Designing a minibinder against a Flavobacterium STAS/SEC14 domain-containing protein

This site on a Flavobacterium STAS/SEC14 domain-containing protein mixes two kinds of chemistry. Its strands expose aromatic and aliphatic side chains, which favor burial, close to lysines and acidic residues, which are costly to remove from water. A binder has to cover the first kind while accommodating the second. All structures and effects on binding described here are computed, not measured, and may be mistaken.

Target sequence: MKNNAIVPYATENYLSFLKELKESILHSKLQYSSIDLKLIQEMTYGEVEESIKNAIEICHLVGIESEYHFKKIYVFHVDNNSINIDWRMSKKGFNLVIMQLQKINKKNAIWLWKLADN

Starting binder: QNLLRPGQIPIRRFDIGDFPDVSEAQIKAVIRDVLQEVVAEHGIQPDQLINLEGTDLYREVIRRIRERLRELQ

The two are predicted to dock like this:
Amino acid sequence: MKNNAIVPYATENYLSFLKELKESILHSKLQYSSIDLKLIQEMTYGEVEESIKNAIEICHLVGIESEYHFKKIYVFHVDNNSINIDWRMSKKGFNLVIMQLQKINKKNAIWLWKLADN
Amino acid sequence: QNLLRPGQIPIRRFDIGDFPDVSEAQIKAVIRDVLQEVVAEHGIQPDQLINLEGTDLYREVIRRIRERLRELQ
């Protein structure tokens, strides 16, 4: 009980390490990119972002923490010194976004067809 | 690494959920300002920022960005 003063620094470093490890593990599971959605689906960022917001709402409605499936990151593009947003997604998150897209084209139709096989 | 394109540097551990009251334009400006400061302080070129992932300098960039965004909330 009285030894708390010796442990606080070591505990703080360990807690910081665990937080960084958790964040690294979560990030490694988010392998799908909204930038690929834009290129493949010919959609604006706004259209993709609305679909992502709808998918996040689905997570909340079913009681799932959306951070397990979606994370907004900022990406620096060295080529033109611009900063853009990339949403990273789990496989389930990516599929939920595809299911929320308003526009059907050949590529998202093929993906939806594959999902229907499940 | 798997979803990064050539010339992209992710600003990891930094997402919209941390700073809901700060606009995306403000976030982008803070990131740009911090990167410019680090480039100038260390005498490096912007394309050398690719080599910083996982380093103490990259961690310092993230720390500065978060610190400034907290001040904007």
């Amino acid at each position: 009980m009285k030894n708390n003063a010796i442990v606080p620094y070591a505990t703080e470093n360990y807690l910081s390490f665990l937080k960084e490890l958790k964040e690294s593990i979560l990030h490694s599971k988010l392998q799908y990119s909204s930038i690929d959605l834009k290129l493949i689906q010919e959609m604006t960022y706004g259209e993709v972002e609305e679909s992502i917001k709808n998918a996040i709402e689905i997570c909340h409605l079913v009681g799932i923490e959306s951070e397990y499936h979606f994370k907004k990151i900022y990406v620096f593009h060295v080529d033109n010194n611009s900063i853009n947003i990339d949403w990273r997604m789990s496989k389930k998150g990516f599929n939920l976004v595809i299911m929320q897209l308003q526009k059907i084209n050949k590529k998202n139709a093929i993906w939806l067809w594959k999902l229907a096989d499940n | 690494q798997n979803l990064l394109r050539p010339g992209q540097i992710p600003i990891r551990r930094f997402d919209i959920g941390d700073f809901p009251d700060v606009s995306e334009a403000q976030i982008k400006a803070v990131i740009r300002d911090v990167l410019q400061e680090v480039v100038a302080e260390h005498g490096i070129q912007p394309d050398q920022l690719i080599n910083l992932e996982g380093t103490d300098l990259y961690r310092e960039v993230i720390r500065r960005i978060r610190e400034r965004l907290r001040e904007l909330q």

In the starting model, the binder's first helix lays Ile27, Lys28, Ile31 and Leu35 across a patch formed by target Tyr74, Phe76, Ile83 and Ile85. Its second helix reaches target Phe76 and Val78. Each step mutates the binder, starting from the best design so far, and is judged against that design.

Step 1. Gly7 to Ala, Ile16 to Val, Ile27 to Met and Lys28 to Glu together give a large predicted loss. Loop positions 7 and 16 have no steady contact beforehand, while Ile27 and Lys28 both rest on target Tyr74. The variant cannot be placed reliably, so the helix mutations are suspects only by inference.

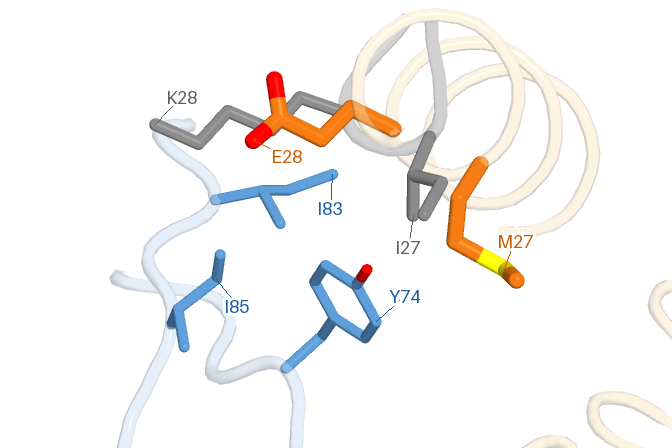
Binder Lys28 to Glu and Ile27 to Met, with old side chains gray, new ones orange, and target Tyr74, Ile83 and Ile85 blue. Throughout, dashed lines are the polar contacts of just the one model drawn; only those that persist from model to model count as bonds in the text.

Step 2. With Gly7 to Ser and Ile16 to Trp, computed binding stays about level. The binder shifts and both previously free loop positions engage: Ser7 hydrogen-bonds to target Asp79 and the Val78 backbone, while Trp16 bonds to the backbone of target Lys72 and leans on Tyr74. These added contacts bring no evident benefit, and neither mutation is kept.

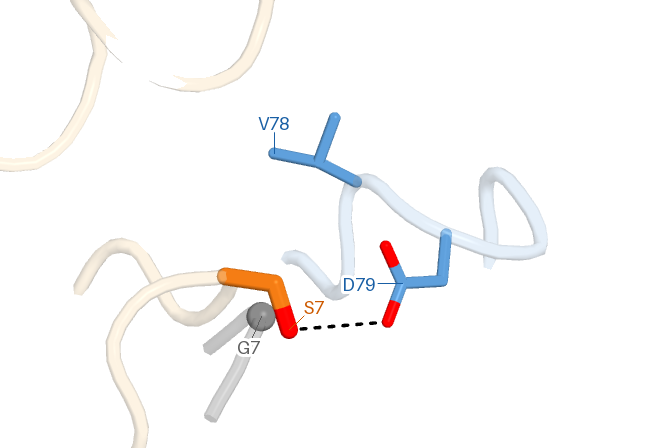
Binder Gly7 to Ser beside target Val78 and Asp79.

Step 3. Glu24 to Ser and Ile31 to Val make the modelled interface deteriorate sharply. In the first helix, Glu24 forms a salt bridge with target Lys72, and Ile31 sits against target Tyr74 and Ile83. No dependable pose remains, perhaps because serine lacks the charge or valine fills less space.

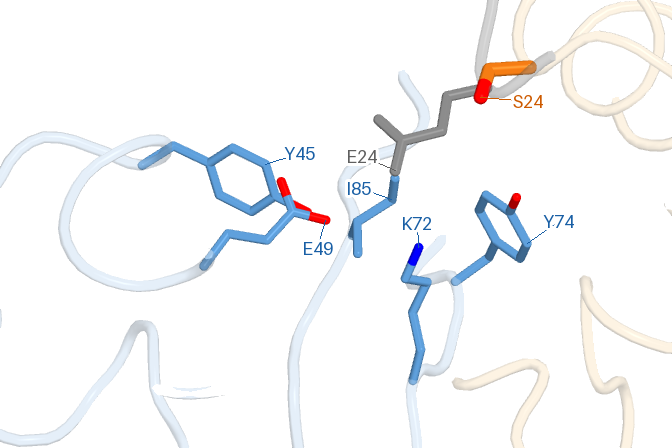
Binder Glu24 to Ser among target Tyr45, Glu49, Lys72, Tyr74 and Ile85.

Step 4. Ile11 to Lys with Arg12 to Glu is expected to hurt greatly. Neither strand residue touches the target steadily beforehand, and the variant's placement is uncertain, so contacts do not explain the result.

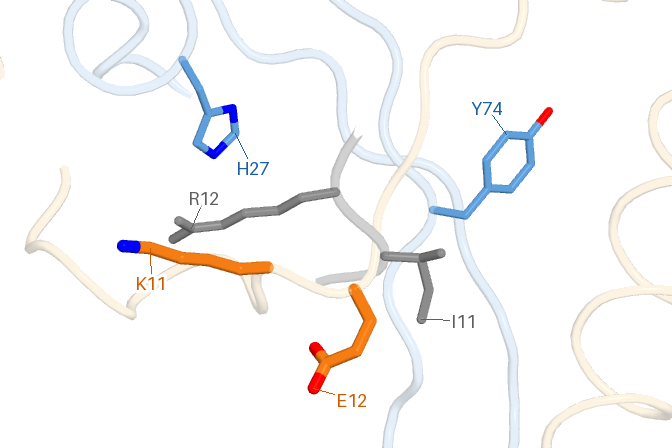
Binder Ile11 to Lys and Arg12 to Glu, overlaid on the earlier pose, with target His27 and Tyr74.

Step 5. Lys28 to Tyr alone makes the design far less likely to bind, by the model. The lysine lies along target Tyr74, Ile83 and Ile85, and with tyrosine no convincing complex emerges. A slender, flexible chain probably fits here where a rigid ring does not.

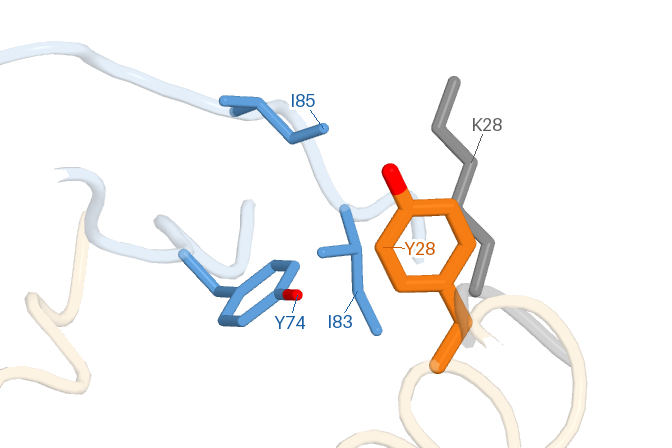
Binder Lys28 to Tyr with target Tyr74, Ile83 and Ile85.

Step 6. After Asp47 to Tyr, computed binding goes down. This second-helix aspartate only grazes target Val78, yet replacing it leaves the pose unresolved. So faint a contact offers little explanation.

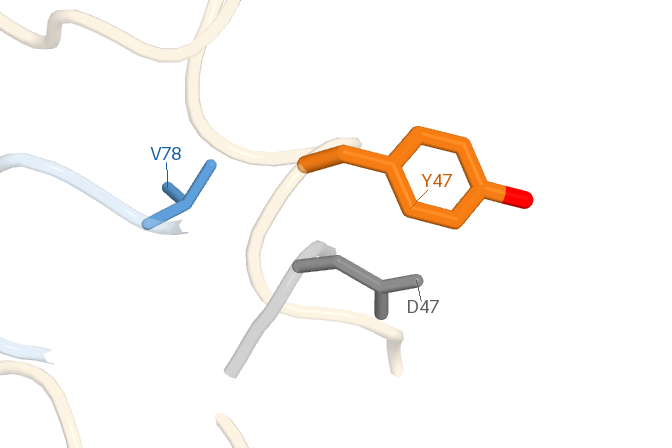
Binder Asp47 to Tyr near target Val78.

Step 7. Arg5 to Tyr plus Glu24 to Leu brings a predicted loss. Loop residue Arg5 pairs with target Asp36, as Glu24 does with target Lys72. Neither uncharged replacement can make a salt bridge, which may be why the variant finds no clear docking position. The starting binder is still the best design so far.

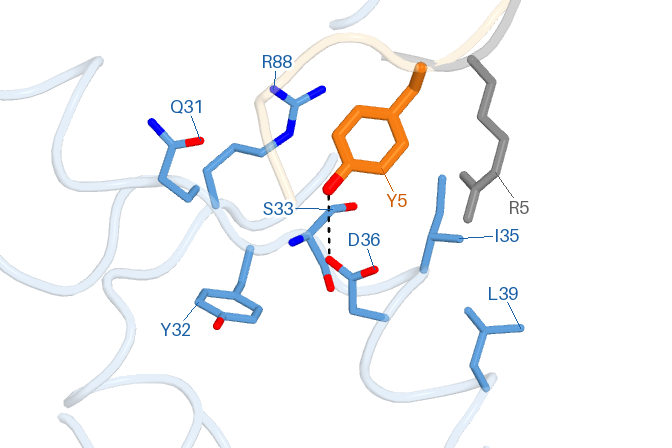
Binder Arg5 to Tyr with target residues including Ile35, Asp36 and Arg88.

Step 8. With Arg12 to Val, the modelled interface improves. The arginine has no steady partner, but in a shifted pose Val12 makes a backbone-to-backbone hydrogen bond with target Phe76, and binder Pro10 makes another with target Val78. Valine's branched side chain favors an extended backbone and plausibly helps the strands pair. The gain comes despite binder Lys28 leaving target Ile85 and binder Arg13 approaching the like-charged target Arg88. Val12 is carried forward.

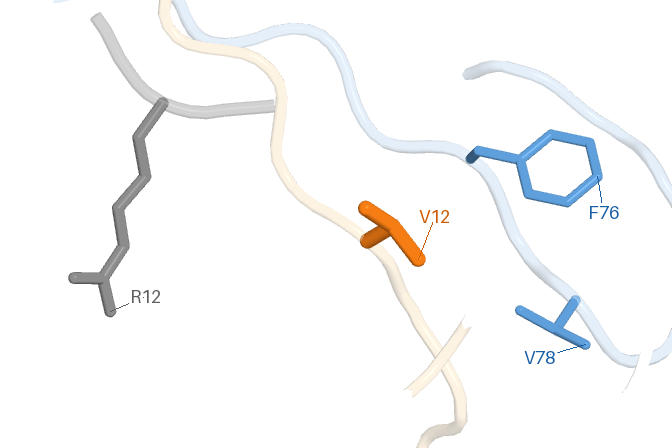
Binder Arg12 to Val by target Phe76 and Val78, with the old binder overlaid on the new pose.

Step 9. Arg32 to Leu and Pro46 to Gln yield a predicted gain. In the first helix, Leu32 gives up arginine's hydrogen bond to the target Asn81 backbone, keeps contact with target Ile83 and adds Phe76, a natural partner for a nonpolar side chain. In the second helix, where proline only brushes target Val78, Gln46 hydrogen-bonds to that residue's backbone and to target Asn81. Binder Lys28 also regains target Ile85. Either mutation could be responsible, and both are kept.

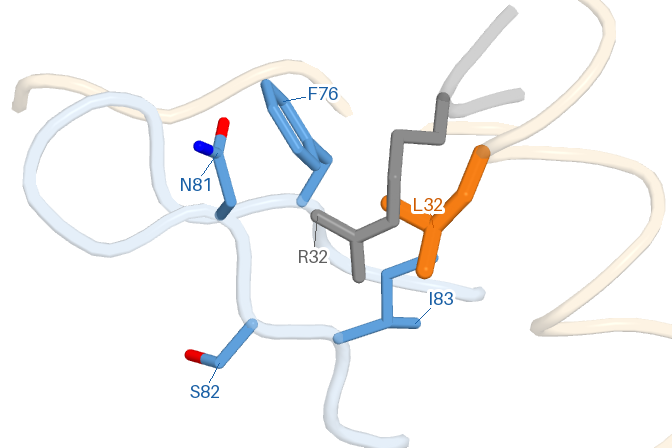
Binder Arg32 to Leu with target Phe76, Asn81, Ser82 and Ile83.

Step 10. Pro10 to Asp, Val12 to Ala, Lys28 to Met and Leu32 to Arg send computed binding steeply down. As the pose moves, Asp10 loses the backbone bond to target Val78 and sits near another acid, target Asp79. Ala12 keeps its backbone bond, but neither its side chain nor Arg32 covers target Phe76. Met28 retains lysine's contacts, while binder Gln46 loses its bond to target Val78. Charge repulsion and thinner packing may both contribute.

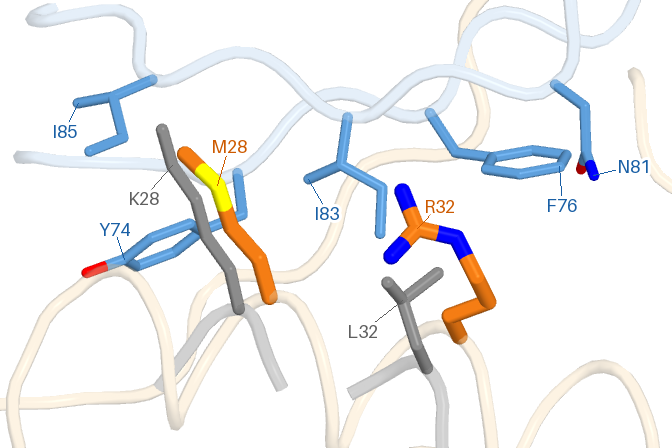
Binder Lys28 to Met and Leu32 to Arg with target Tyr74, Phe76, Asn81, Ile83 and Ile85.

Step 11. Phe14 to Asp and Glu24 to Lys are expected to hurt badly. In the best design so far, strand residue Phe14 pairs with the backbone of target Tyr74 and rests against Phe76, and Glu24 bridges to target Lys72. Neither replacement holds a steady contact. The binder slips, with Gly7 and Gln8 taking over contacts from Pro10 and Ile11. An acid beside a nonpolar ring and a lysine facing another lysine are both plausible causes.

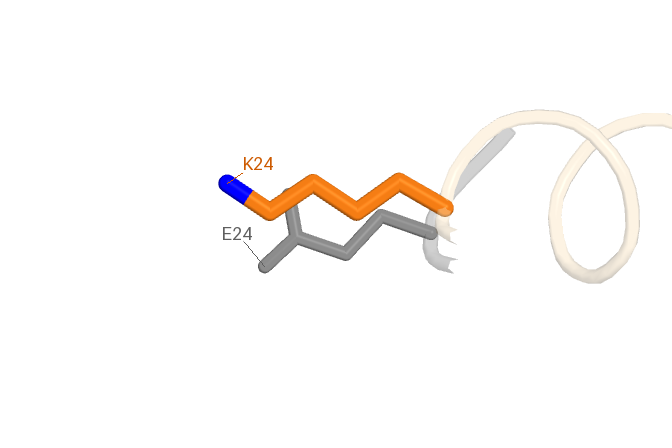
Binder Glu24 to Lys, with the old binder overlaid on the new pose and no target residue close enough to draw.

Step 12. Asp18 to Lys, Glu24 to Asp, Gln48 to Asp and Ile62 to Met make the design more likely to bind, by the model. Loop position 18, previously unengaged, now forms a salt bridge with target Glu67. Asp24 keeps the bridge to target Lys72 and adds a hydrogen bond to Tyr74, though it remains near the acidic target Glu49. Binder positions 48 and 62 have no steady contact before or after. The new polar contacts are the likeliest explanation, but none is isolated, and all four mutations go forward.

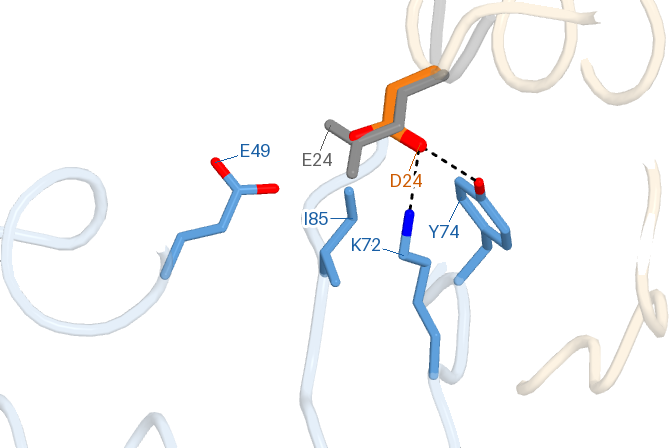
Binder Glu24 to Asp among target Glu49, Lys72, Tyr74 and Ile85.

Step 13. With Arg13 to Met and Phe14 to Met, the modelled interface deteriorates. Met13 touches target Ile73 just as arginine does. Met14 preserves the backbone pairing, but its side chain moves from target Phe76 to Tyr74, and binder Gln46 loses its bond to target Val78. The missing contact between aromatic rings may account for part of the loss.

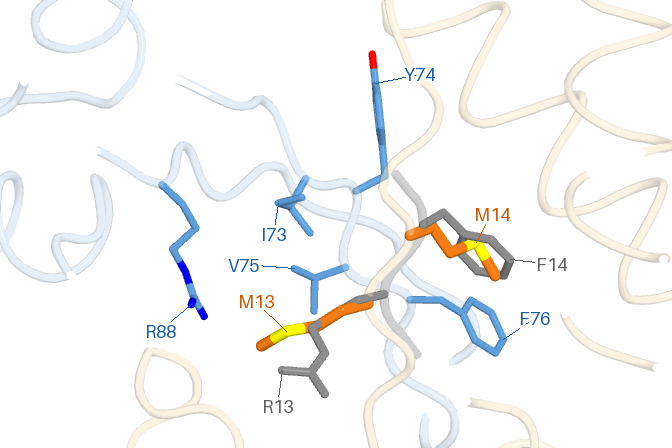
Binder Arg13 to Met and Phe14 to Met with target Ile73, Tyr74, Val75, Phe76 and Arg88.

Step 14. Ile27 to Glu and Ile50 to Gly leave predicted binding essentially unchanged. Glu27 stays against target Tyr74, adding a hydrogen bond to it and a salt bridge with target Lys72. In the second helix, Gly50 gives up most of isoleucine's contact with target Val78, while binder Gln46 settles against that residue. Binder Phe14 also leaves target Phe76. These effects may cancel, and the pair is not adopted.

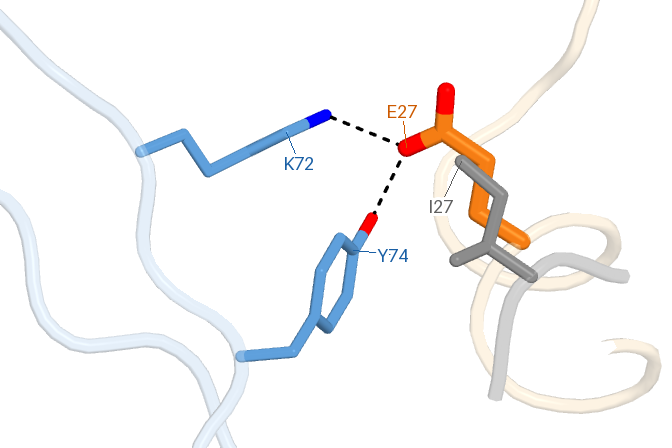
Binder Ile27 to Glu beside target Lys72 and Tyr74.

Step 15. Val12 to Glu with Ile16 to Phe produces a large predicted loss. Phe16 lies on target Tyr74 as isoleucine does, but Glu12 loses both the backbone bond and the packing at target Phe76, and merely skims target Lys72, Ile73 and Tyr74. Binder Leu49 and Ile50 come off target Val78. The contacts point to glutamate, which probably suits this nonpolar spot poorly.

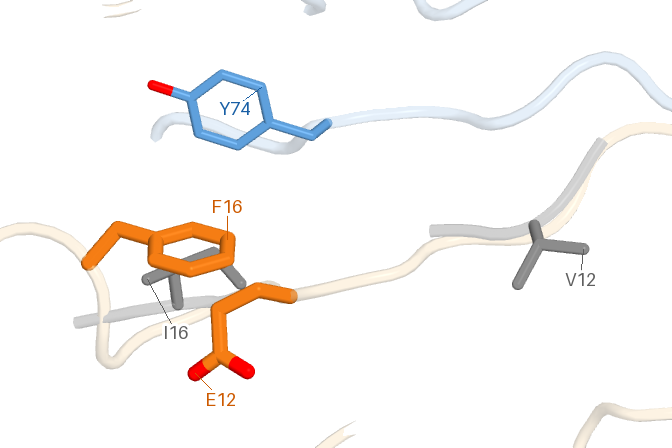
Binder Val12 to Glu and Ile16 to Phe with target Tyr74, the old binder overlaid on the new pose.

Step 16. Following Phe14 to Tyr and Asp24 to Phe, computed binding goes far down. No trustworthy pose shows what the new residues do. Phenylalanine cannot reproduce Asp24's polar bonds to target Lys72 and Tyr74, and the added hydroxyl at position 14 might be awkward near target Phe76. Both mutations are dropped.

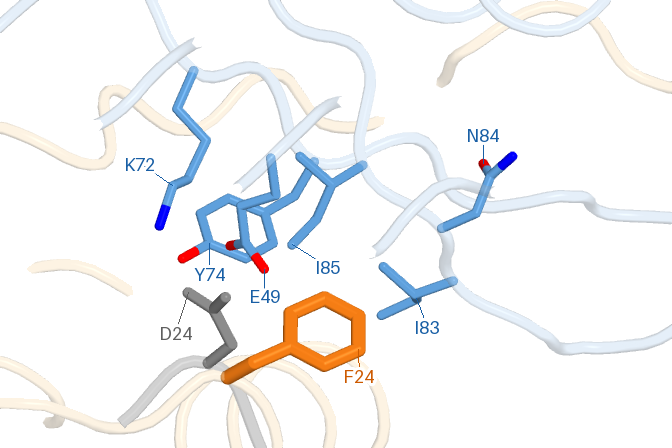
Binder Asp24 to Phe, overlaid on the earlier pose, with target residues including Glu49, Lys72, Tyr74 and Ile85.

The best design overall comes from step 12 and carries Val12, Lys18, Asp24, Leu32, Gln46, Asp48 and Met62. It shows a large predicted gain over the start, and its interface is modelled with confidence.

Final binder: QNLLRPGQIPIVRFDIGKFPDVSDAQIKAVILDVLQEVVAEHGIQQDDLINLEGTDLYREVMRRIRERLRELQ

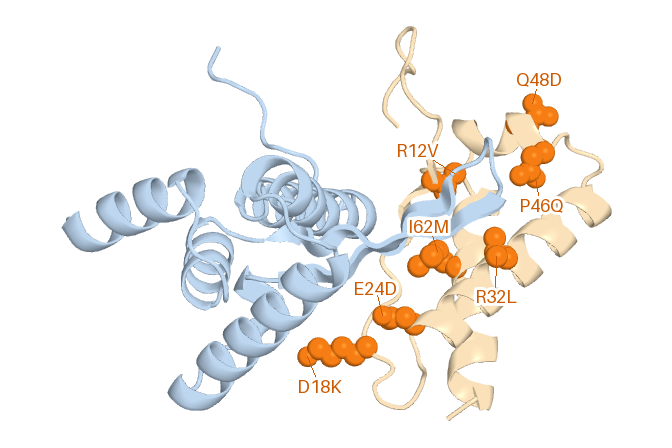
The whole final complex, with the target pale blue, the binder pale orange and side chains that differ from the start as orange spheres.

The predictions favor a binder that pairs a strand with the target, the backbones of its residues 10, 12 and 14 bonding to target Val78, Phe76 and Tyr74 respectively. Valine at 12 and phenylalanine at 14 fare best among the residues tried, and both also cover target Phe76. Beside the strand, binder Ile31, Leu32, Leu35, Leu49 and the flexible Lys28 supply hydrocarbon packing, while position 27 appears to accept isoleucine or glutamate.

Around that core, the model favors matched polar groups: an acid at binder position 24 for target Lys72, a lysine at 18 for target Glu67, and a glutamine at 46 for target Asn81 and the Val78 backbone. It disfavors tyrosine at binder position 28 or 47. On the less direct evidence of combined mutations, it also argues against placing acids at binder positions 10, 12 or 14, and against giving up the acid at 24.